Q: What are the target and the starting binder?

A: The target is a lysine-specific metallo-endopeptidase domain-containing protein from Tulosesus angulatus: MPTLQALLILGSALLAASAPASNILTTGNANDTDGLRPASWPTFEQCEGDNRETIIAYAARDAQVLGKATRDYVKSLTGPTPRYTTWFGNYTPERHATVLKIFTAINTNDYLAYNYYCDCDVPGLPEDVVAYVYSWQYGMIHICPEFFRRNTTGRNTQAGTILHEATHYVNNGGGTEDWVSGTNNSLQLAIDDPDKAVDCAANYKYFAENTPFLD

The starting design is a 67-residue minibinder: LKIILLLMKPFKSADDDKNFKERIEKRLEEAEEALKELKELLKKDPDNKEIKKIIEATEFRIKKLKR

Q: Where does the binder sit?

A: Its short strand pairs with the target's V130–V133 strand, beside target H164 and H168. Its helices and loops reach target Y134, W136 and the loop containing E177 and W179. All structures and binding effects here are computed, with no experimental measurement behind them.

Q: What does R61→K do in the binder's third helix?

A: It is predicted to be harmless. Lysine keeps arginine's salt bridge to target E177, suggesting that either positive side chain serves. The pose shifts and binder D16 gains contacts with target G182–N184, but to no net benefit, so the starting design remains the reference for comparison.

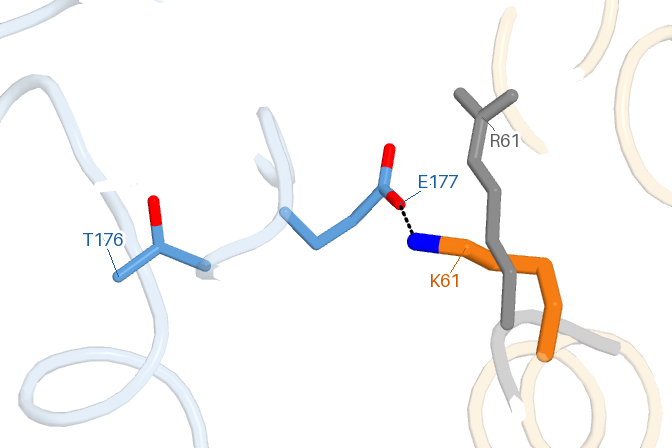
R61→K beside target T176 and E177, with the old side chain gray, the new one orange and target residues blue. Only one of the repeated predictions is pictured each time, with dashes for its possible hydrogen bonds; the text follows the consensus of the predictions, so the two can differ.

Q: And I54→E, in the same helix?

A: Predicted affinity falls. Isoleucine rests against target W136, whereas the glutamate mutant cannot be placed reliably. A charged group is probably a poor substitute for hydrocarbon against that ring.

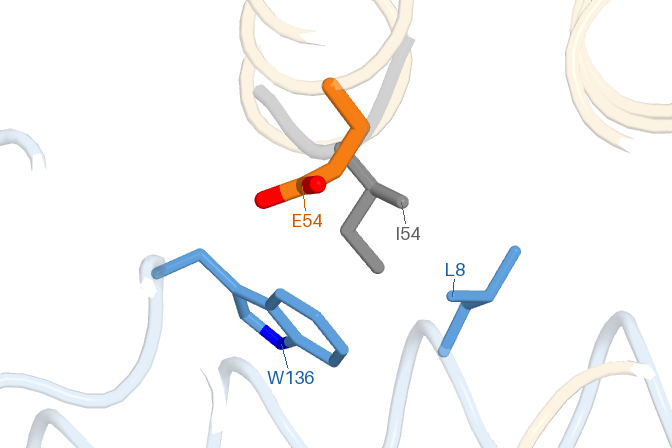
I54→E with target L8 and W136.

Q: How does E50→Y fare, a turn earlier?

A: It is predicted to strengthen binding and becomes the reference. Glutamate has no lasting target contact, while tyrosine lies against target T26. The pose shifts, bringing binder I4 to target I24 and binder I54 to target L25. The ring plausibly extends the nonpolar contact surface.

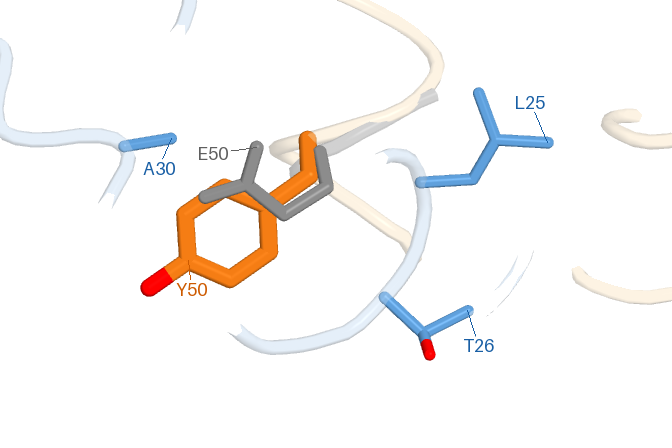
E50→Y near target L25, T26 and A30, with the old binder laid onto the new pose.

Q: What about D17→F, in the loop after the binder's strand?

A: This mutant is predicted to bind far worse and has no dependable pose. D17 hydrogen-bonds to target N185 through its backbone, so a lost side-chain contact cannot explain the drop. Perhaps the bulky ring disturbs the loop's shape.

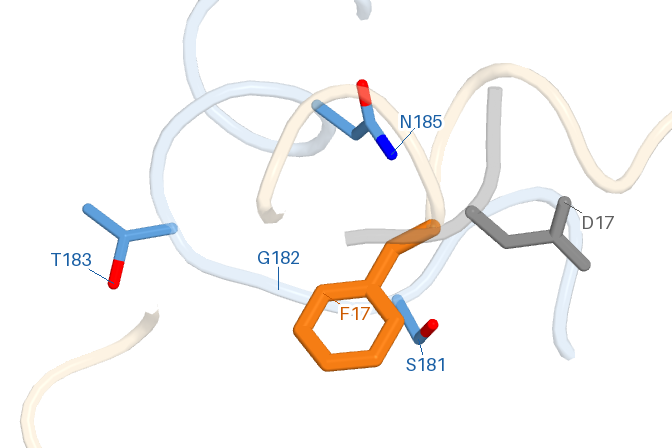
D17→F near target S181, G182, T183 and N185, with the mutant laid onto the earlier pose.

Q: And A14→R, in that same loop?

A: Predicted affinity rises, and R14 joins Y50 in the reference. Alanine only grazes the target, including R150 and N156. Arginine forms a salt bridge with target D128, and its backbone hydrogen-bonds to target S181, which binder D16 now also engages. Positive charge seems to suit the area around D128.

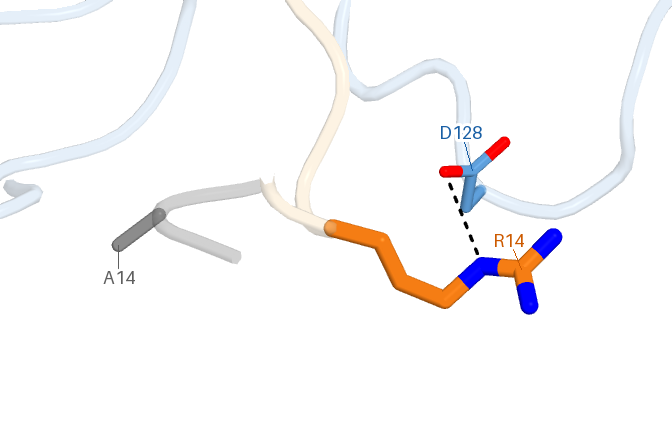
A14→R with target D128, the old binder laid onto the new pose.

Q: What happens with R67→E at the binder's C-terminus?

A: It is far inferior by the score. In this reference, arginine just brushes target D195 and K196. Glutamate gains a backbone hydrogen bond to K196, but the pose shifts and binder F11 and D16 lose bonds to target E165 and S181. Repulsion from target D195 and D199 may contribute.

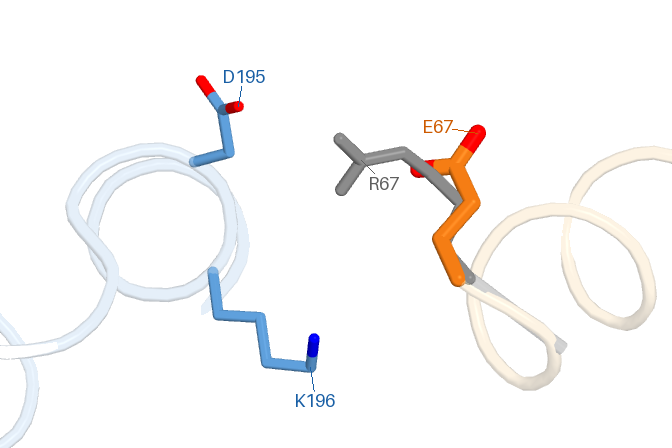
R67→E beside target D195 and K196.

Q: How about F11→L, in the binder's strand?

A: It is predicted to weaken binding greatly. Phenylalanine contacts target V130, T161, H164 and K205, while its backbone bonds to V130, A131 and E165. In the shifted pose, leucine keeps only a contact with V130. The loss of the backbone bonds may matter as much as the loss of the ring.

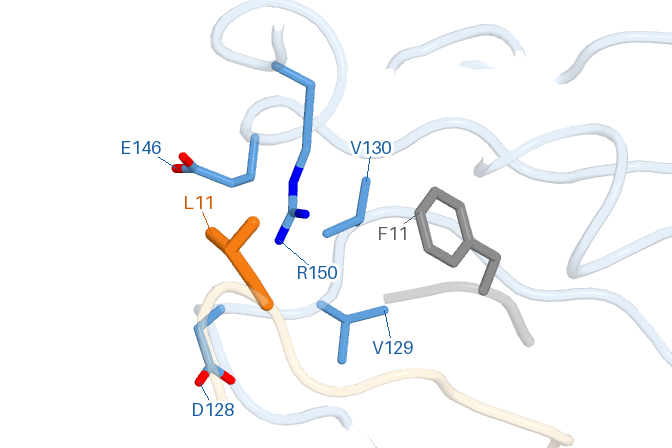
F11→L near target D128, V129, V130, E146 and R150, with the old binder laid onto the new pose.

Q: What does I54→N give?

A: Predicted affinity falls steeply, and the placement becomes uncertain. Isoleucine now touches both target L25 and W136. Taken with the glutamate mutant, this suggests that the patch disfavors polar side chains, whether charged or neutral.

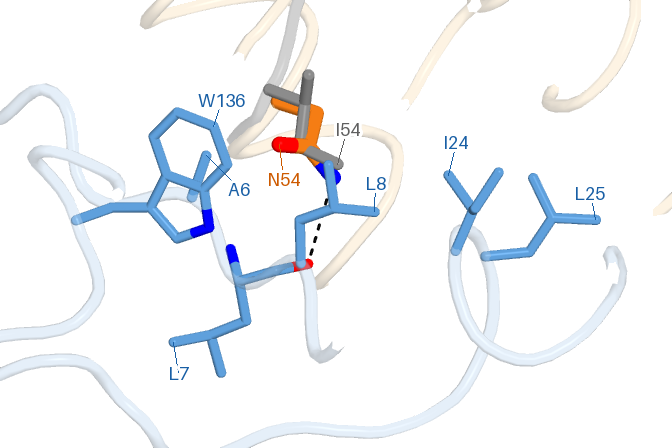
I54→N among target A6, L7, L8, I24, L25 and W136.

Q: And M8→Y, just before the binder's strand?

A: The mutation is predicted to be very harmful, and no trustworthy pose emerges. Methionine nestles among target L125, Y132 and Y134. A rigid ring may not fit the space that its flexible chain occupies.

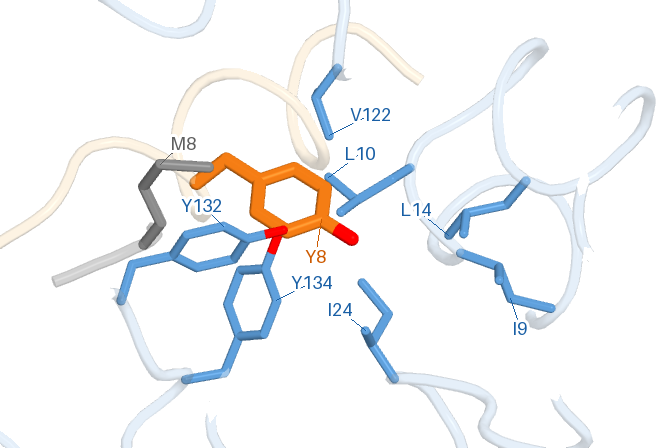
M8→Y near target I9, L10, L14, I24, V122, Y132 and Y134, with the mutant laid onto the earlier pose.

Q: What is the effect of L65→N, late in the third helix?

A: It is predicted to bind much worse. Leucine leans on target E177 and W179, while the asparagine mutant cannot be positioned with confidence. A shorter, polar side chain presumably covers the tryptophan poorly.

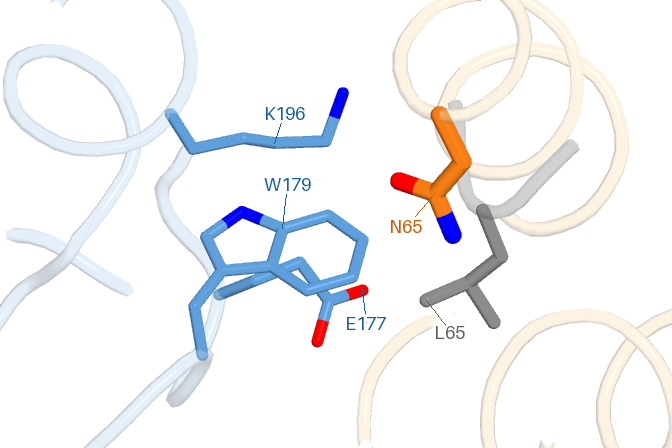
L65→N with target E177, W179 and K196.

Q: And L65→I?

A: This too is far inferior by the score, again with an unreliable pose. Isoleucine is as nonpolar as leucine but branches nearer the backbone. The fit against target E177 and W179 therefore seems to depend on shape as well as hydrophobicity.

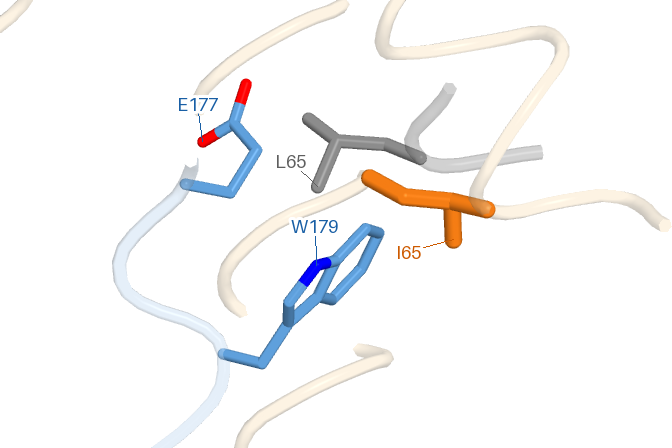
L65→I with target E177 and W179.

Q: What about L41→A, in the binder's second helix?

A: Predicted affinity falls sharply. Leucine touches target L8, whereas alanine makes no persistent contact. The pose shifts, separating binder L5 from target G124 and binder K12 from target V129. The leucine may also support the binder's own helical bundle.

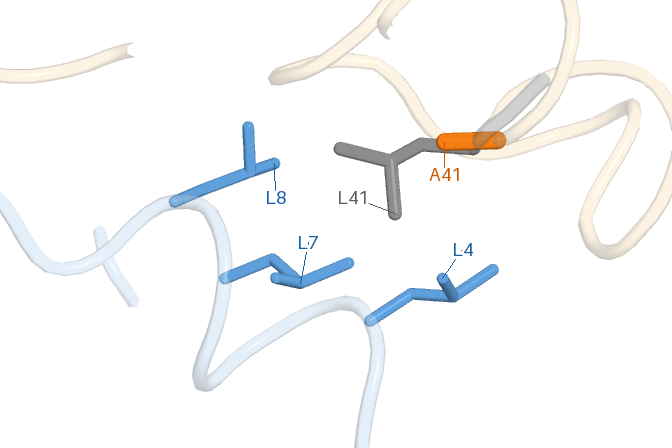
L41→A near target L4, L7 and L8.

Q: How does K12→N do, just after the binder's strand?

A: It is predicted to be harmful. Lysine lies along target D128 and V129. Asparagine keeps D128 and hydrogen-bonds to target S181, but gives up V129. Despite gains further along the loop, binder F11 loses its backbone bond to target E165. Lysine's length and charge may fit this spot better.

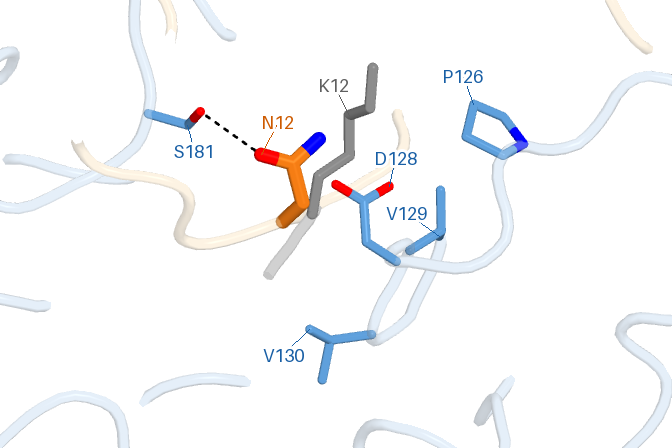
K12→N with target P126, D128, V129, V130 and S181.

Q: What comes of M8→V?

A: It is predicted to weaken binding severely. Valine leaves target L125, Y132 and Y134 and meets W136 in a shifted pose, while binder K9 loses its backbone pairing with target V133. Considering tyrosine too, I infer that the site prefers a long, flexible chain.

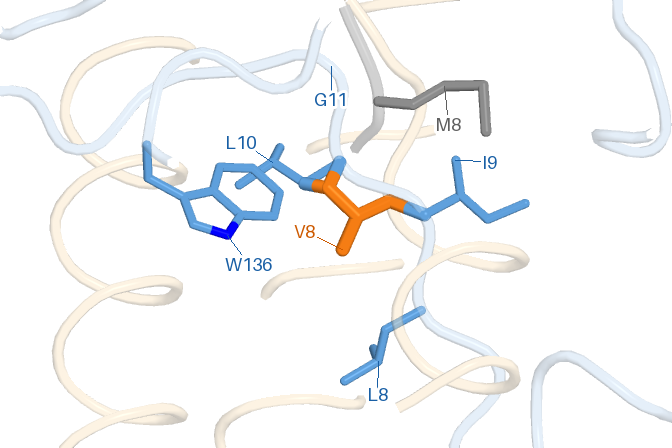
M8→V near target L8, I9, L10, G11 and W136, with the old binder laid onto the new pose.

Q: And K9→G, in the binder's strand?

A: The mutant is predicted to bind far worse. Lysine pairs its backbone with target V133, touches H168, hydrogen-bonds to the T176 backbone and forms a salt bridge with E177. Glycine merely skims target Y134, in a different pose. Removing the side chain probably both empties the site and loosens the strand.

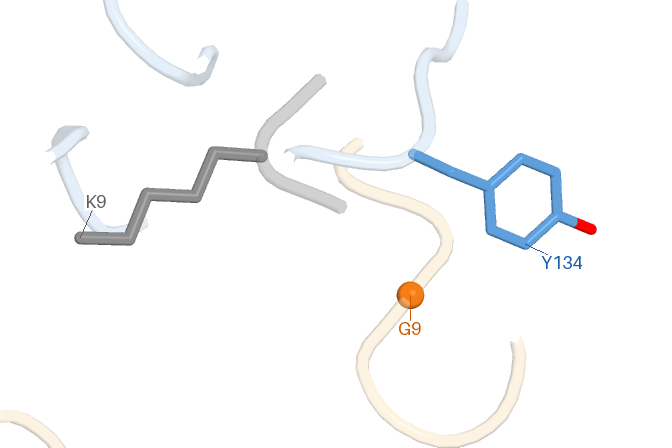
K9→G near target Y134, with the old binder laid onto the new pose.

Q: What does K12→P do?

A: Predicted affinity falls. Proline keeps target V129 but loses D128. As the pose shifts, binder R14 also stops resting on D128, and binder F11 loses its bond to target E165. Like asparagine, proline holds only part of the surface that lysine spans, which may explain both results.

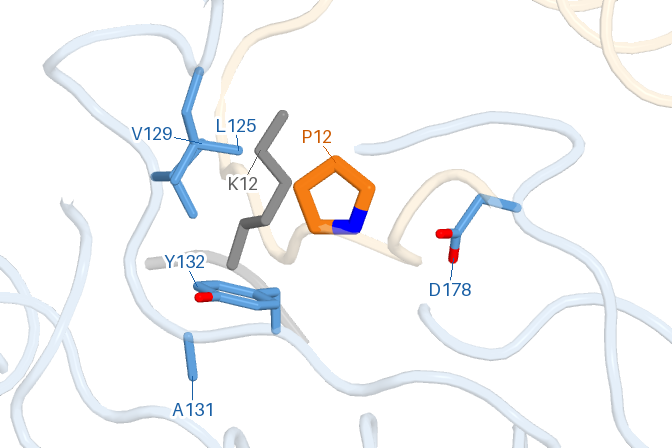
K12→P near target L125, V129, A131, Y132 and D178, with the old binder laid onto the new pose.

Q: How does K9→Y fare?

A: It is superior by the score, so Y9 joins Y50 and R14 in the reference. Tyrosine preserves the backbone pairing with target V133 and sits against S135, H168 and E177. Lysine's salt bridge and T176 bond disappear, as do binder D16's contacts with target S181. Filling this space while keeping the strand paired appears to matter more than charge.

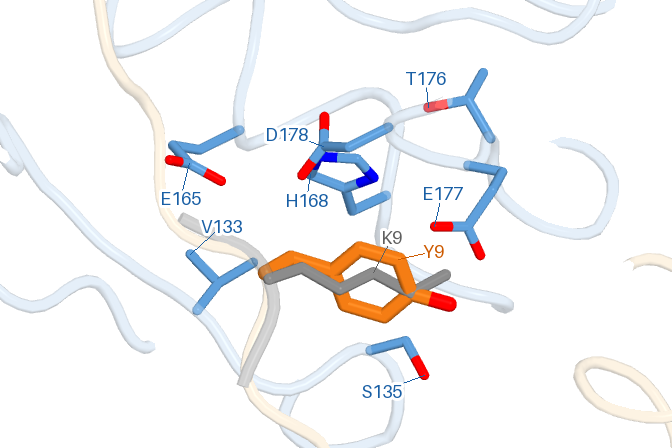
K9→Y among target V133, S135, E165, H168, T176, E177 and D178.

Q: And F11→S?

A: It is predicted to be helpful and is carried forward. Serine gives up the ring's contacts with target T161 and K205, but still touches H164 and keeps the backbone bonds to V130, A131 and E165. Its hydroxyl adds hydrogen bonds to E165 and the A131 backbone, and binder D16 regains target S181. Leucine, tried before Y9 was present, lost the strand pairing, so those bonds look more important than bulk.

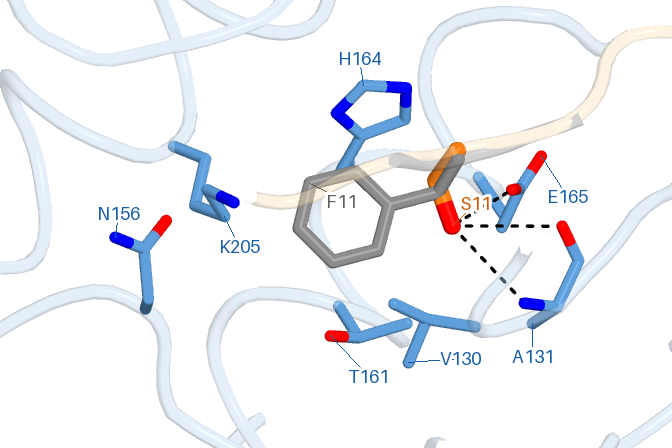
F11→S among target V130, A131, N156, T161, H164, E165 and K205.

Q: Which design is best overall?

A: The one combining E50→Y, A14→R, K9→Y and F11→S. It is predicted to bind far better than the start, with a confidently modelled interface: LKIILLLMYPSKSRDDDKNFKERIEKRLEEAEEALKELKELLKKDPDNKYIKKIIEATEFRIKKLKR

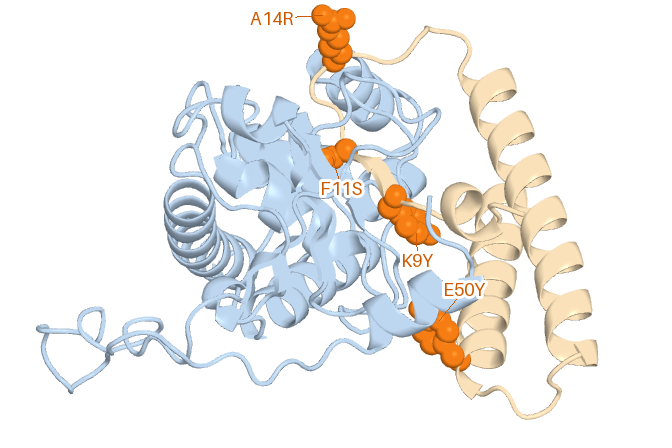
The whole final complex, with the target pale blue, the binder pale orange and side chains that differ from the start as orange spheres.

Q: What does this target want from a binder?

A: The predictions favor a strand firmly paired with target V130, A131 and V133. Along it, they prefer a large side chain such as tyrosine at binder position 9, against target H168 and E177, and a small hydrogen-bonding serine at 11, by target E165.

They also favor well-fitted nonpolar contacts: binder M8 among target L125, Y132 and Y134, binder I54 on target W136, and binder L65 on target W179. Binder Y50 ends up against target W136, hydrogen-bonded to it and to Q137.

Positive side chains are preferred at binder 12 and 14, near target D128, although in the final model K12 holds that salt bridge and R14 pairs its backbone with target G182. Arginine and lysine do about equally well at binder 61, opposite target E177.

In the binder, the predictions argue against tyrosine or valine at 8, glycine at 9, leucine at 11, asparagine or proline at 12, phenylalanine at 17, alanine at 41, polar residues at 54 and glutamate at 67. At 65, they disfavor asparagine and even the closely related isoleucine.